Mutating a minibinder against an ASCH domain-containing protein

The target is the ASCH domain-containing protein of Candidatus Magasanikbacteria bacterium CG_4_9_14_3_um_filter_32_9.

Target sequence: MTKSFNVREPYLSYIKKGIKTIEGRLNKGKFADIKKDDIVLINDDFKVKIIGLNTYTTFKEMIMNEGIEKVIPNATSLDEAVNAYYKFYTKEQENEYGVIAIKMQLI

Starting binder sequence: MSLTPEELEAEFRAMLREARRAGLIDEEEAREYLAIFRRNVGEIRNAEAAYDVASLIYLGAGDEGGKATAKQRVRLAREFAERVRRRQ

Computed backbone of the complex, before any changes:
């Protein structure tokens, strides 16, 4: 079974360049099922190997621990980086599921 | 002169119906996508912002197991942005 993510620009390009190495998502659905050493297809185009997984209570905690540059390289502040996630996730979802940081290695 | 949030939502809902008819998304996905759209519609001042919101939906939060391919999701986001551009 091939696991996959879809990632929007500009983050897709950052992944291809090796700049963005952490994908952050709610710890639910297919993202909760990711395991270390999984091979994941990105945008039906290229593959990454999952080399690490960390869980956090909030997106803010995730970004502080993983680093803005690795997660959202174009953000100019922690607040900007965190607010990018709240554009599509709610505080209720964050509380219910928590956050997973998925570390990727281009292959 | 510019599109209102209500006009933007009407356009997005029309596109969701088209995607459902094409089998690209199901009813649950359409409801989730509309909820996300409503939280972000105030950000849509032009076609570029429309693309950003639509891509956030189709390629971000909506990526939980739908049938649409990455290319189809990009096309859906581009199409919404183009419809906004034409209606200005």
């Amino acid at each position: 079974m091939t696991k996959s993510f879809n990632v929007r620009e500009p983050y897709l390009s950052y992944i291809k360049k090796g700049i963005k190495t952490i994908e952050g998502r709610l710890n639910k659905g297919k993202f909760a099922d990711i395991k270390k050493d999984d091979i994941v297809l990105i945008n039906d185009d290229f593959k990454v190997k999952i080399i690490g997984l960390n869980t956090y209570t909030t997106f803010k905690e995730m970004i502080m621990n993983e680093g803005i540059e690795k997660v959202i390289p174009n953000a100019t502040s922690l607040d900007e980086a965190v607010n990018a996630y709240y554009k599509f996730y709610t505080k209720e979802q964050e509380n219910e599921y928590g956050v997973i940081a998925i570390k990727m290695q281009l292959i | 002169m510019s599109l209102t949030p209500e006009e933007l939502e009407a356009e997005f809902r029309a596109m969701l119906r088209e995607a459902r008819r094409a089998g690209l998304i199901d009813e649950e996905e359409a409801r989730e996508y509309l909820a996300i759209f409503r939280r972000n519609v105030g950000e849509i001042r032009n076609a570029e912002a429309a693309y950003d919101v639509a891509s956030l939906i189709y390629l971000g939060a909506g990526d939980e197991g739908g049938k649409a391919t990455a290319k189809q999701r990009v096309r859906l986001a581009r199409e919404f942005a183009e419809r906004v551009r034409r209606r200005q």

All structures and binding effects described here are computed, and none is measured.

1. What does p.Asp63Lys + p.Glu64Thr do in a binder loop? Result: Predicted binding is greatly reduced. In the starting design, Asp63 forms salt bridges with target Arg25 and Lys30 and hydrogen-bonds to target Asn6, while Glu64 pairs with target Lys28. The variant cannot be placed reliably, but losing both acids and adding a positive charge probably suits this basic patch poorly.

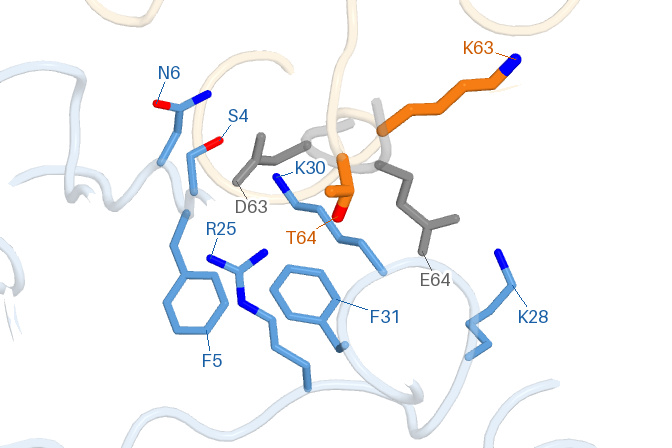
The mutations p.Asp63Lys + p.Glu64Thr laid onto the earlier pose, with old side chains gray, new ones orange, and target residues including Asn6, Arg25, Lys28 and Lys30 blue. Here and below, any dashes link polar atoms that lie close in one sampled model; the description keeps to bonds found in a majority of the models.

2. How does p.Asp63Ala + p.Ala70Lys, in the loop and helix 4, fare? Result: It is predicted to destabilize the complex severely. Alanine cannot supply Asp63's salt bridges, and lysine adds bulk where binder Ala70 rests against target Asn43 and makes a backbone hydrogen bond to Asp44. No dependable pose emerges, and either mutation could be responsible.

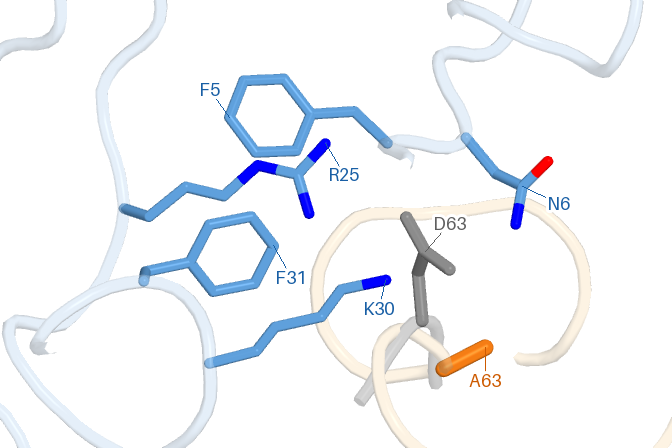
The p.Asp63Ala site with target Phe5, Asn6, Arg25, Lys30 and Phe31.

3. What follows from p.Asn40Asp in helix 2? Result: Predicted binding falls sharply. Binder Asn40 hydrogen-bonds to the backbone of target Lys87. Aspartate has a similar size but lacks the amide donor, so it probably cannot keep that bond, though the variant's placement is uncertain.

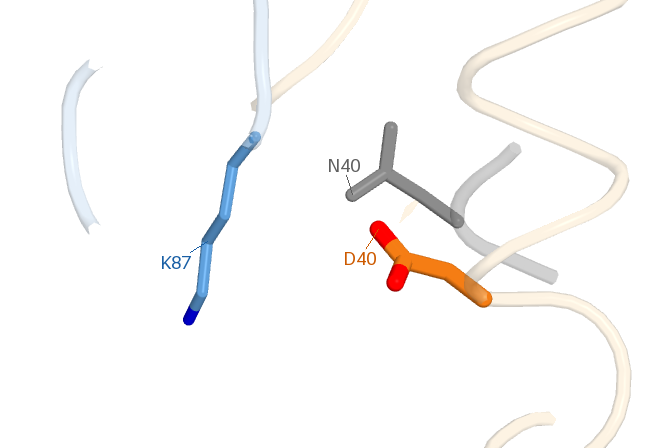
The mutation p.Asn40Asp beside target Lys87.

4. What about p.Asn40Tyr + p.Arg73Asp, in helices 2 and 4? Result: Predicted binding is greatly reduced, with no trustworthy pose. A bulky ring replaces the small amide that bonds to target Lys87, while binder Arg73 had only grazed target Asn6. Losing the amide is a plausible cause, but the charge reversal may also contribute.

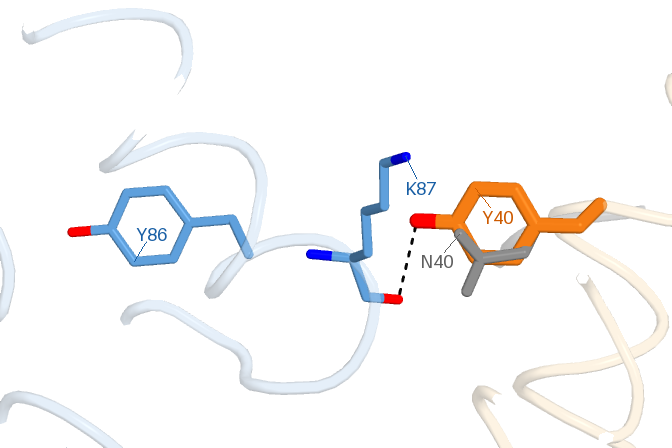
The p.Asn40Tyr site with target Tyr86 and Lys87.

5. Does p.Glu64Asp in the loop make a difference? Result: Predicted binding is essentially unchanged, and the mutation is not kept. The shorter acid retains the salt bridge to target Lys28 and shifts its packing from that lysine to target Phe31. Either acid seems to serve here.

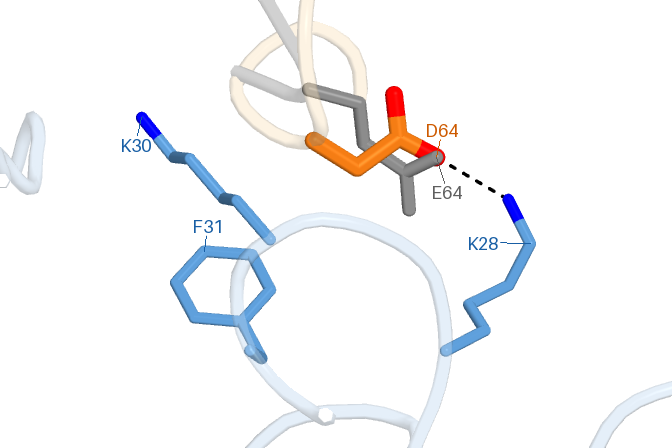
The mutation p.Glu64Asp near target Lys28, Lys30 and Phe31.

6. What happens with p.Asn40Trp + p.Ala70Tyr, in helices 2 and 4? Result: The pair is predicted to destabilize the complex. Large aromatics replace the amide bonded to target Lys87 and the small side chain against target Asn43. Crowding or a lost hydrogen bond could explain this, but the new contacts cannot be assigned confidently.

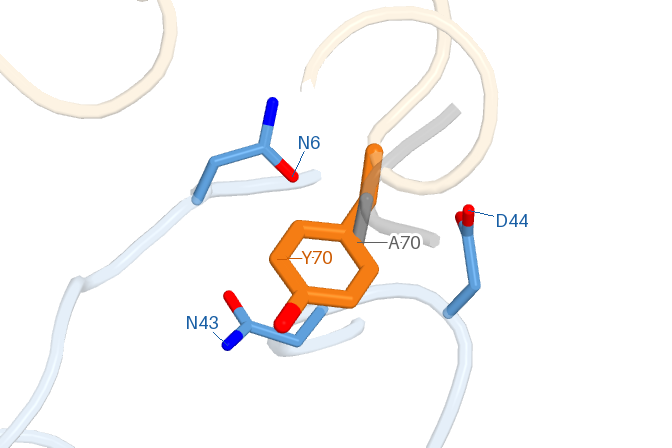
The p.Ala70Tyr site with target Asn6, Asn43 and Asp44.

7. How does the complex respond to p.Arg39Met in helix 2? Result: Predicted binding is about the same, so the starting binder remains the working design. Methionine loses arginine's hydrogen bond to the backbone of target Phe88 but still lies against target Thr90. A long side chain that packs there may be enough.

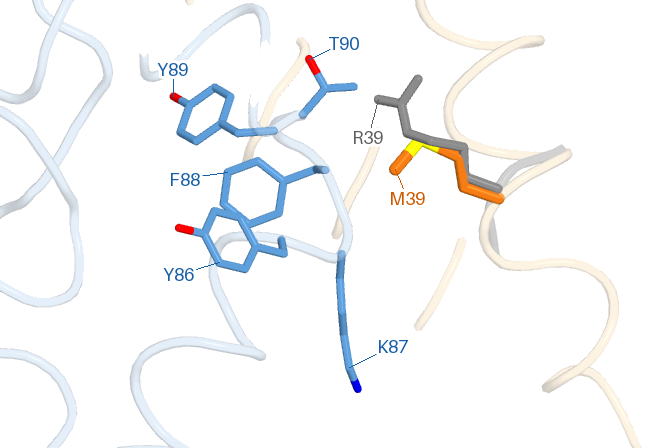
The mutation p.Arg39Met alongside target Tyr86 through Thr90.

8. What is the effect of p.Leu56Met in helix 3? Result: Predicted binding is improved, and this variant becomes the working design. Like leucine, methionine nestles against target Arg8, Lys87 and Phe88. Since the partners are the same, the gain may come from a flexible, unbranched chain fitting more easily among them.

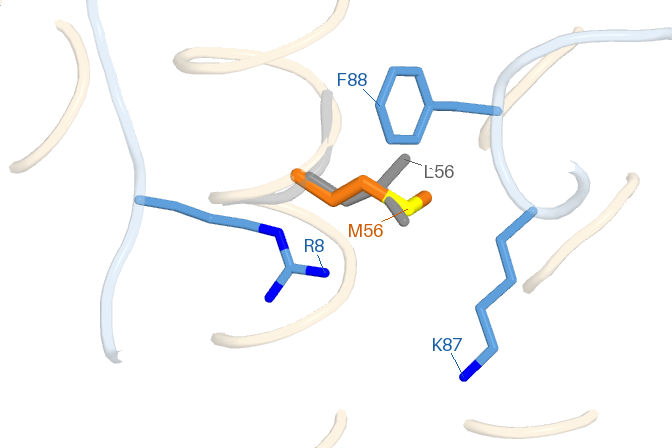
The mutation p.Leu56Met among target Arg8, Lys87 and Phe88.

9. What does p.Val74Lys do in helix 4? Result: It leaves predicted binding roughly unchanged and is set aside. Neither side chain has a lasting contact with the target. Elsewhere, binder Ala61 gains packing against target Phe88 while binder Leu59 loses it against target Asn6, changes that may offset each other.

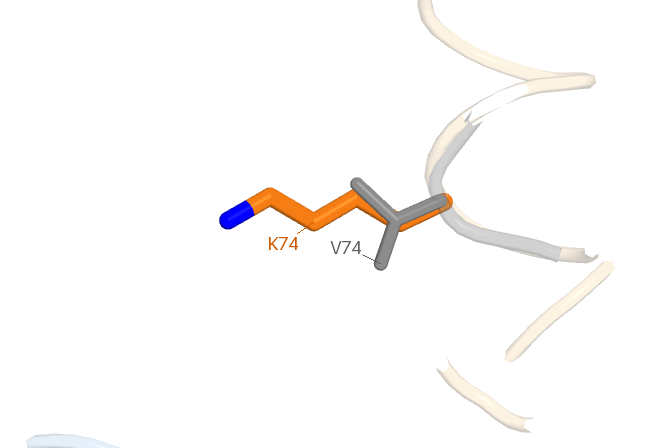
The p.Val74Lys site, with no target residue near enough to draw.

10. How does p.Ala19Met + p.Ala22Arg in helix 1 fare? Result: It is predicted to stabilize the complex, and both mutations join Met56 in the working design. Neither position steadily touches the target, before or after, although binder Ala61 gains contact with target Phe88. An indirect effect through the binder's fold is possible, and neither mutation can be credited alone.

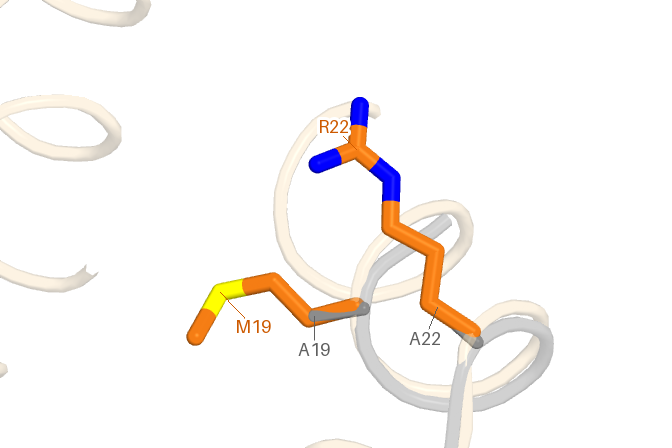
The mutations p.Ala19Met + p.Ala22Arg, with no target residue within drawing range.

11. What comes of p.Glu43Ala + p.Asp63Glu, in helix 2 and the loop? Result: Predicted binding drops steeply. Glu63 keeps the salt bridges to target Arg25 and Lys30, but loses aspartate's hydrogen bonds to target Asn6 and Lys30 and its packing against Phe5 and Asn6. This suggests that length matters as well as charge. However, binder Glu43, which only brushed target Lys87, is also gone and may share the blame.

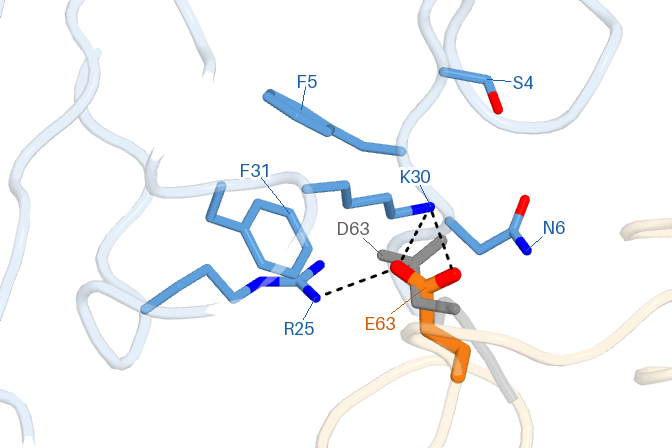
The p.Asp63Glu site with target residues including Phe5, Asn6, Arg25 and Lys30.

12. What about p.Leu59Asn + p.Ala61Ile in helix 3? Result: A large destabilization of the complex is predicted. Asn59 still meets target Arg8 but loses leucine's packing against target Asn6, while Ile61 touches target Phe88 as alanine did. Lost nonpolar surface at position 59 or added bulk at 61 could be the cause.

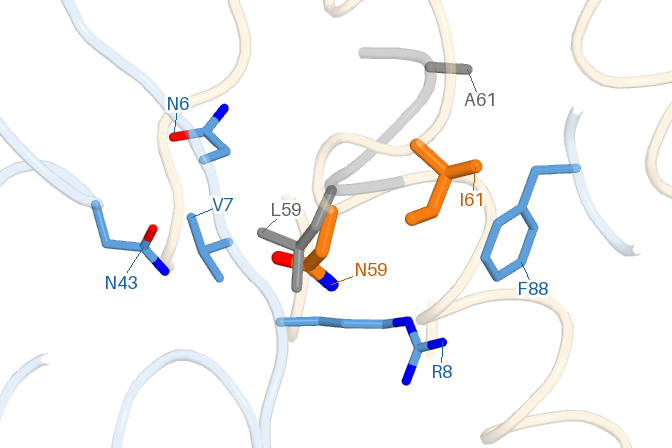
The mutations p.Leu59Asn + p.Ala61Ile with target Asn6, Val7, Arg8, Asn43 and Phe88.

13. What does p.Val74Lys do now that the binder carries Met19 and Arg22? Result: Predicted binding is reduced. This helix 4 position again lacks steady target contacts, so they offer no explanation. A mutation that appears neutral in one background need not be so in another.

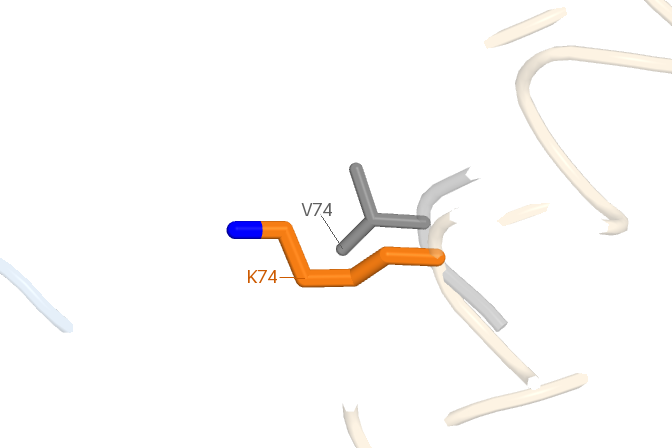
The mutation p.Val74Lys, with no target residue close enough to show.

14. What follows from p.Met56Gln in helix 3? Result: Predicted binding is improved, and Gln56 enters the working design. It keeps the packing against target Arg8 and Phe88, gives up Lys87, and adds a hydrogen bond to Arg8. An unbranched chain with a polar tip probably suits this partly charged site. The wider interface shifts too: binder Asn40 and Ala61 gain packing against target Phe88 and Tyr89, respectively, and the backbone of binder Gly60 bonds to target Arg25. Binder Ile36 leaves target Phe88, and binder Asp63 loses target Phe5 and the Arg25 salt bridge.

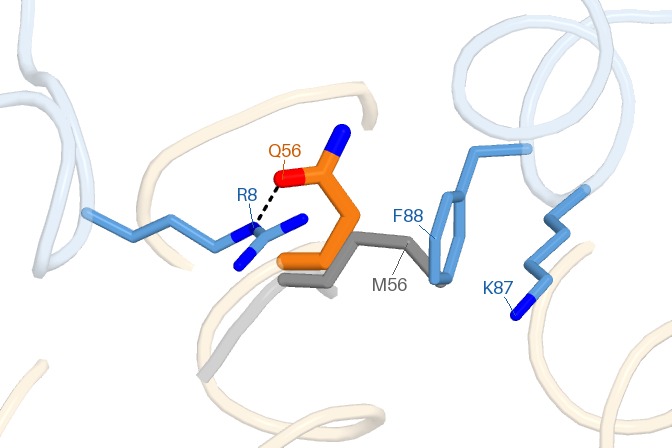
The mutation p.Met56Gln among target Arg8, Lys87 and Phe88.

15. How does p.Ala49Ser + p.Ile57Leu in helix 3 affect the complex? Result: It is predicted to destabilize it strongly. Neither the old nor the new residues consistently touch the target, so contacts do not explain the loss. Disturbed packing within the binder is one possibility.

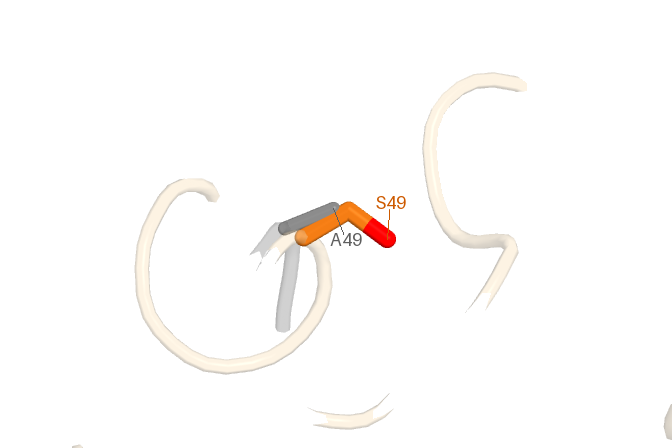
The p.Ala49Ser site, with no target residue near enough to appear.

16. What is the effect of p.Lys67Glu in the loop? Result: Predicted binding is greatly reduced. Neither residue holds a target contact, and binder Ile36 regaining target Phe88 does not account for the decline. Reversing the charge might alter the loop that presents binder Asp63 and Glu64.

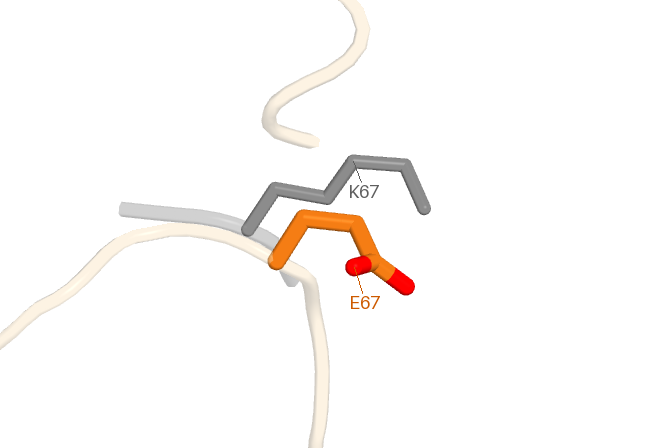
The mutation p.Lys67Glu, with no target residue in drawing range.

The best design overall comes from variant 14 and carries p.Ala19Met + p.Ala22Arg + p.Leu56Gln relative to the start. Its predicted binding is greatly improved over the starting binder, and its interface is modelled with confidence.

Final binder sequence: MSLTPEELEAEFRAMLREMRRRGLIDEEEAREYLAIFRRNVGEIRNAEAAYDVASQIYLGAGDEGGKATAKQRVRLAREFAERVRRRQ

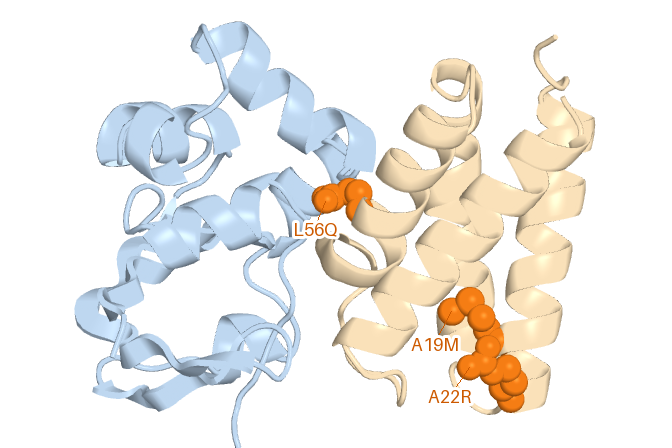
The whole final complex, with the target pale blue, the binder pale orange, and side chains that differ from the start as orange spheres.

The predictions favor an acidic binder loop facing target Lys28 and Lys30, with aspartate at position 63, where it also bonds to target Asn6, and either acid at 64. They favor asparagine at binder position 40 for the backbone of target Lys87. At binder position 56, against target Arg8 and Phe88, glutamine is preferred to methionine, and methionine to leucine. Binder position 39 accepts arginine or methionine against target Thr90. Binder Gly60 contributes through its backbone, and the predictions support keeping nonpolar Leu59, small Ala61 and Ala70, and the outlying Met19 and Arg22, though that evidence comes from paired mutations.

The predictions weigh against replacing binder Asn40 or Asp63, even with a close relative, although Asp63 is never mutated alone. They also disfavor p.Lys67Glu, p.Ala49Ser + p.Ile57Leu and, alongside Met19 and Arg22, p.Val74Lys, so binder positions without target contacts should not be assumed free to vary.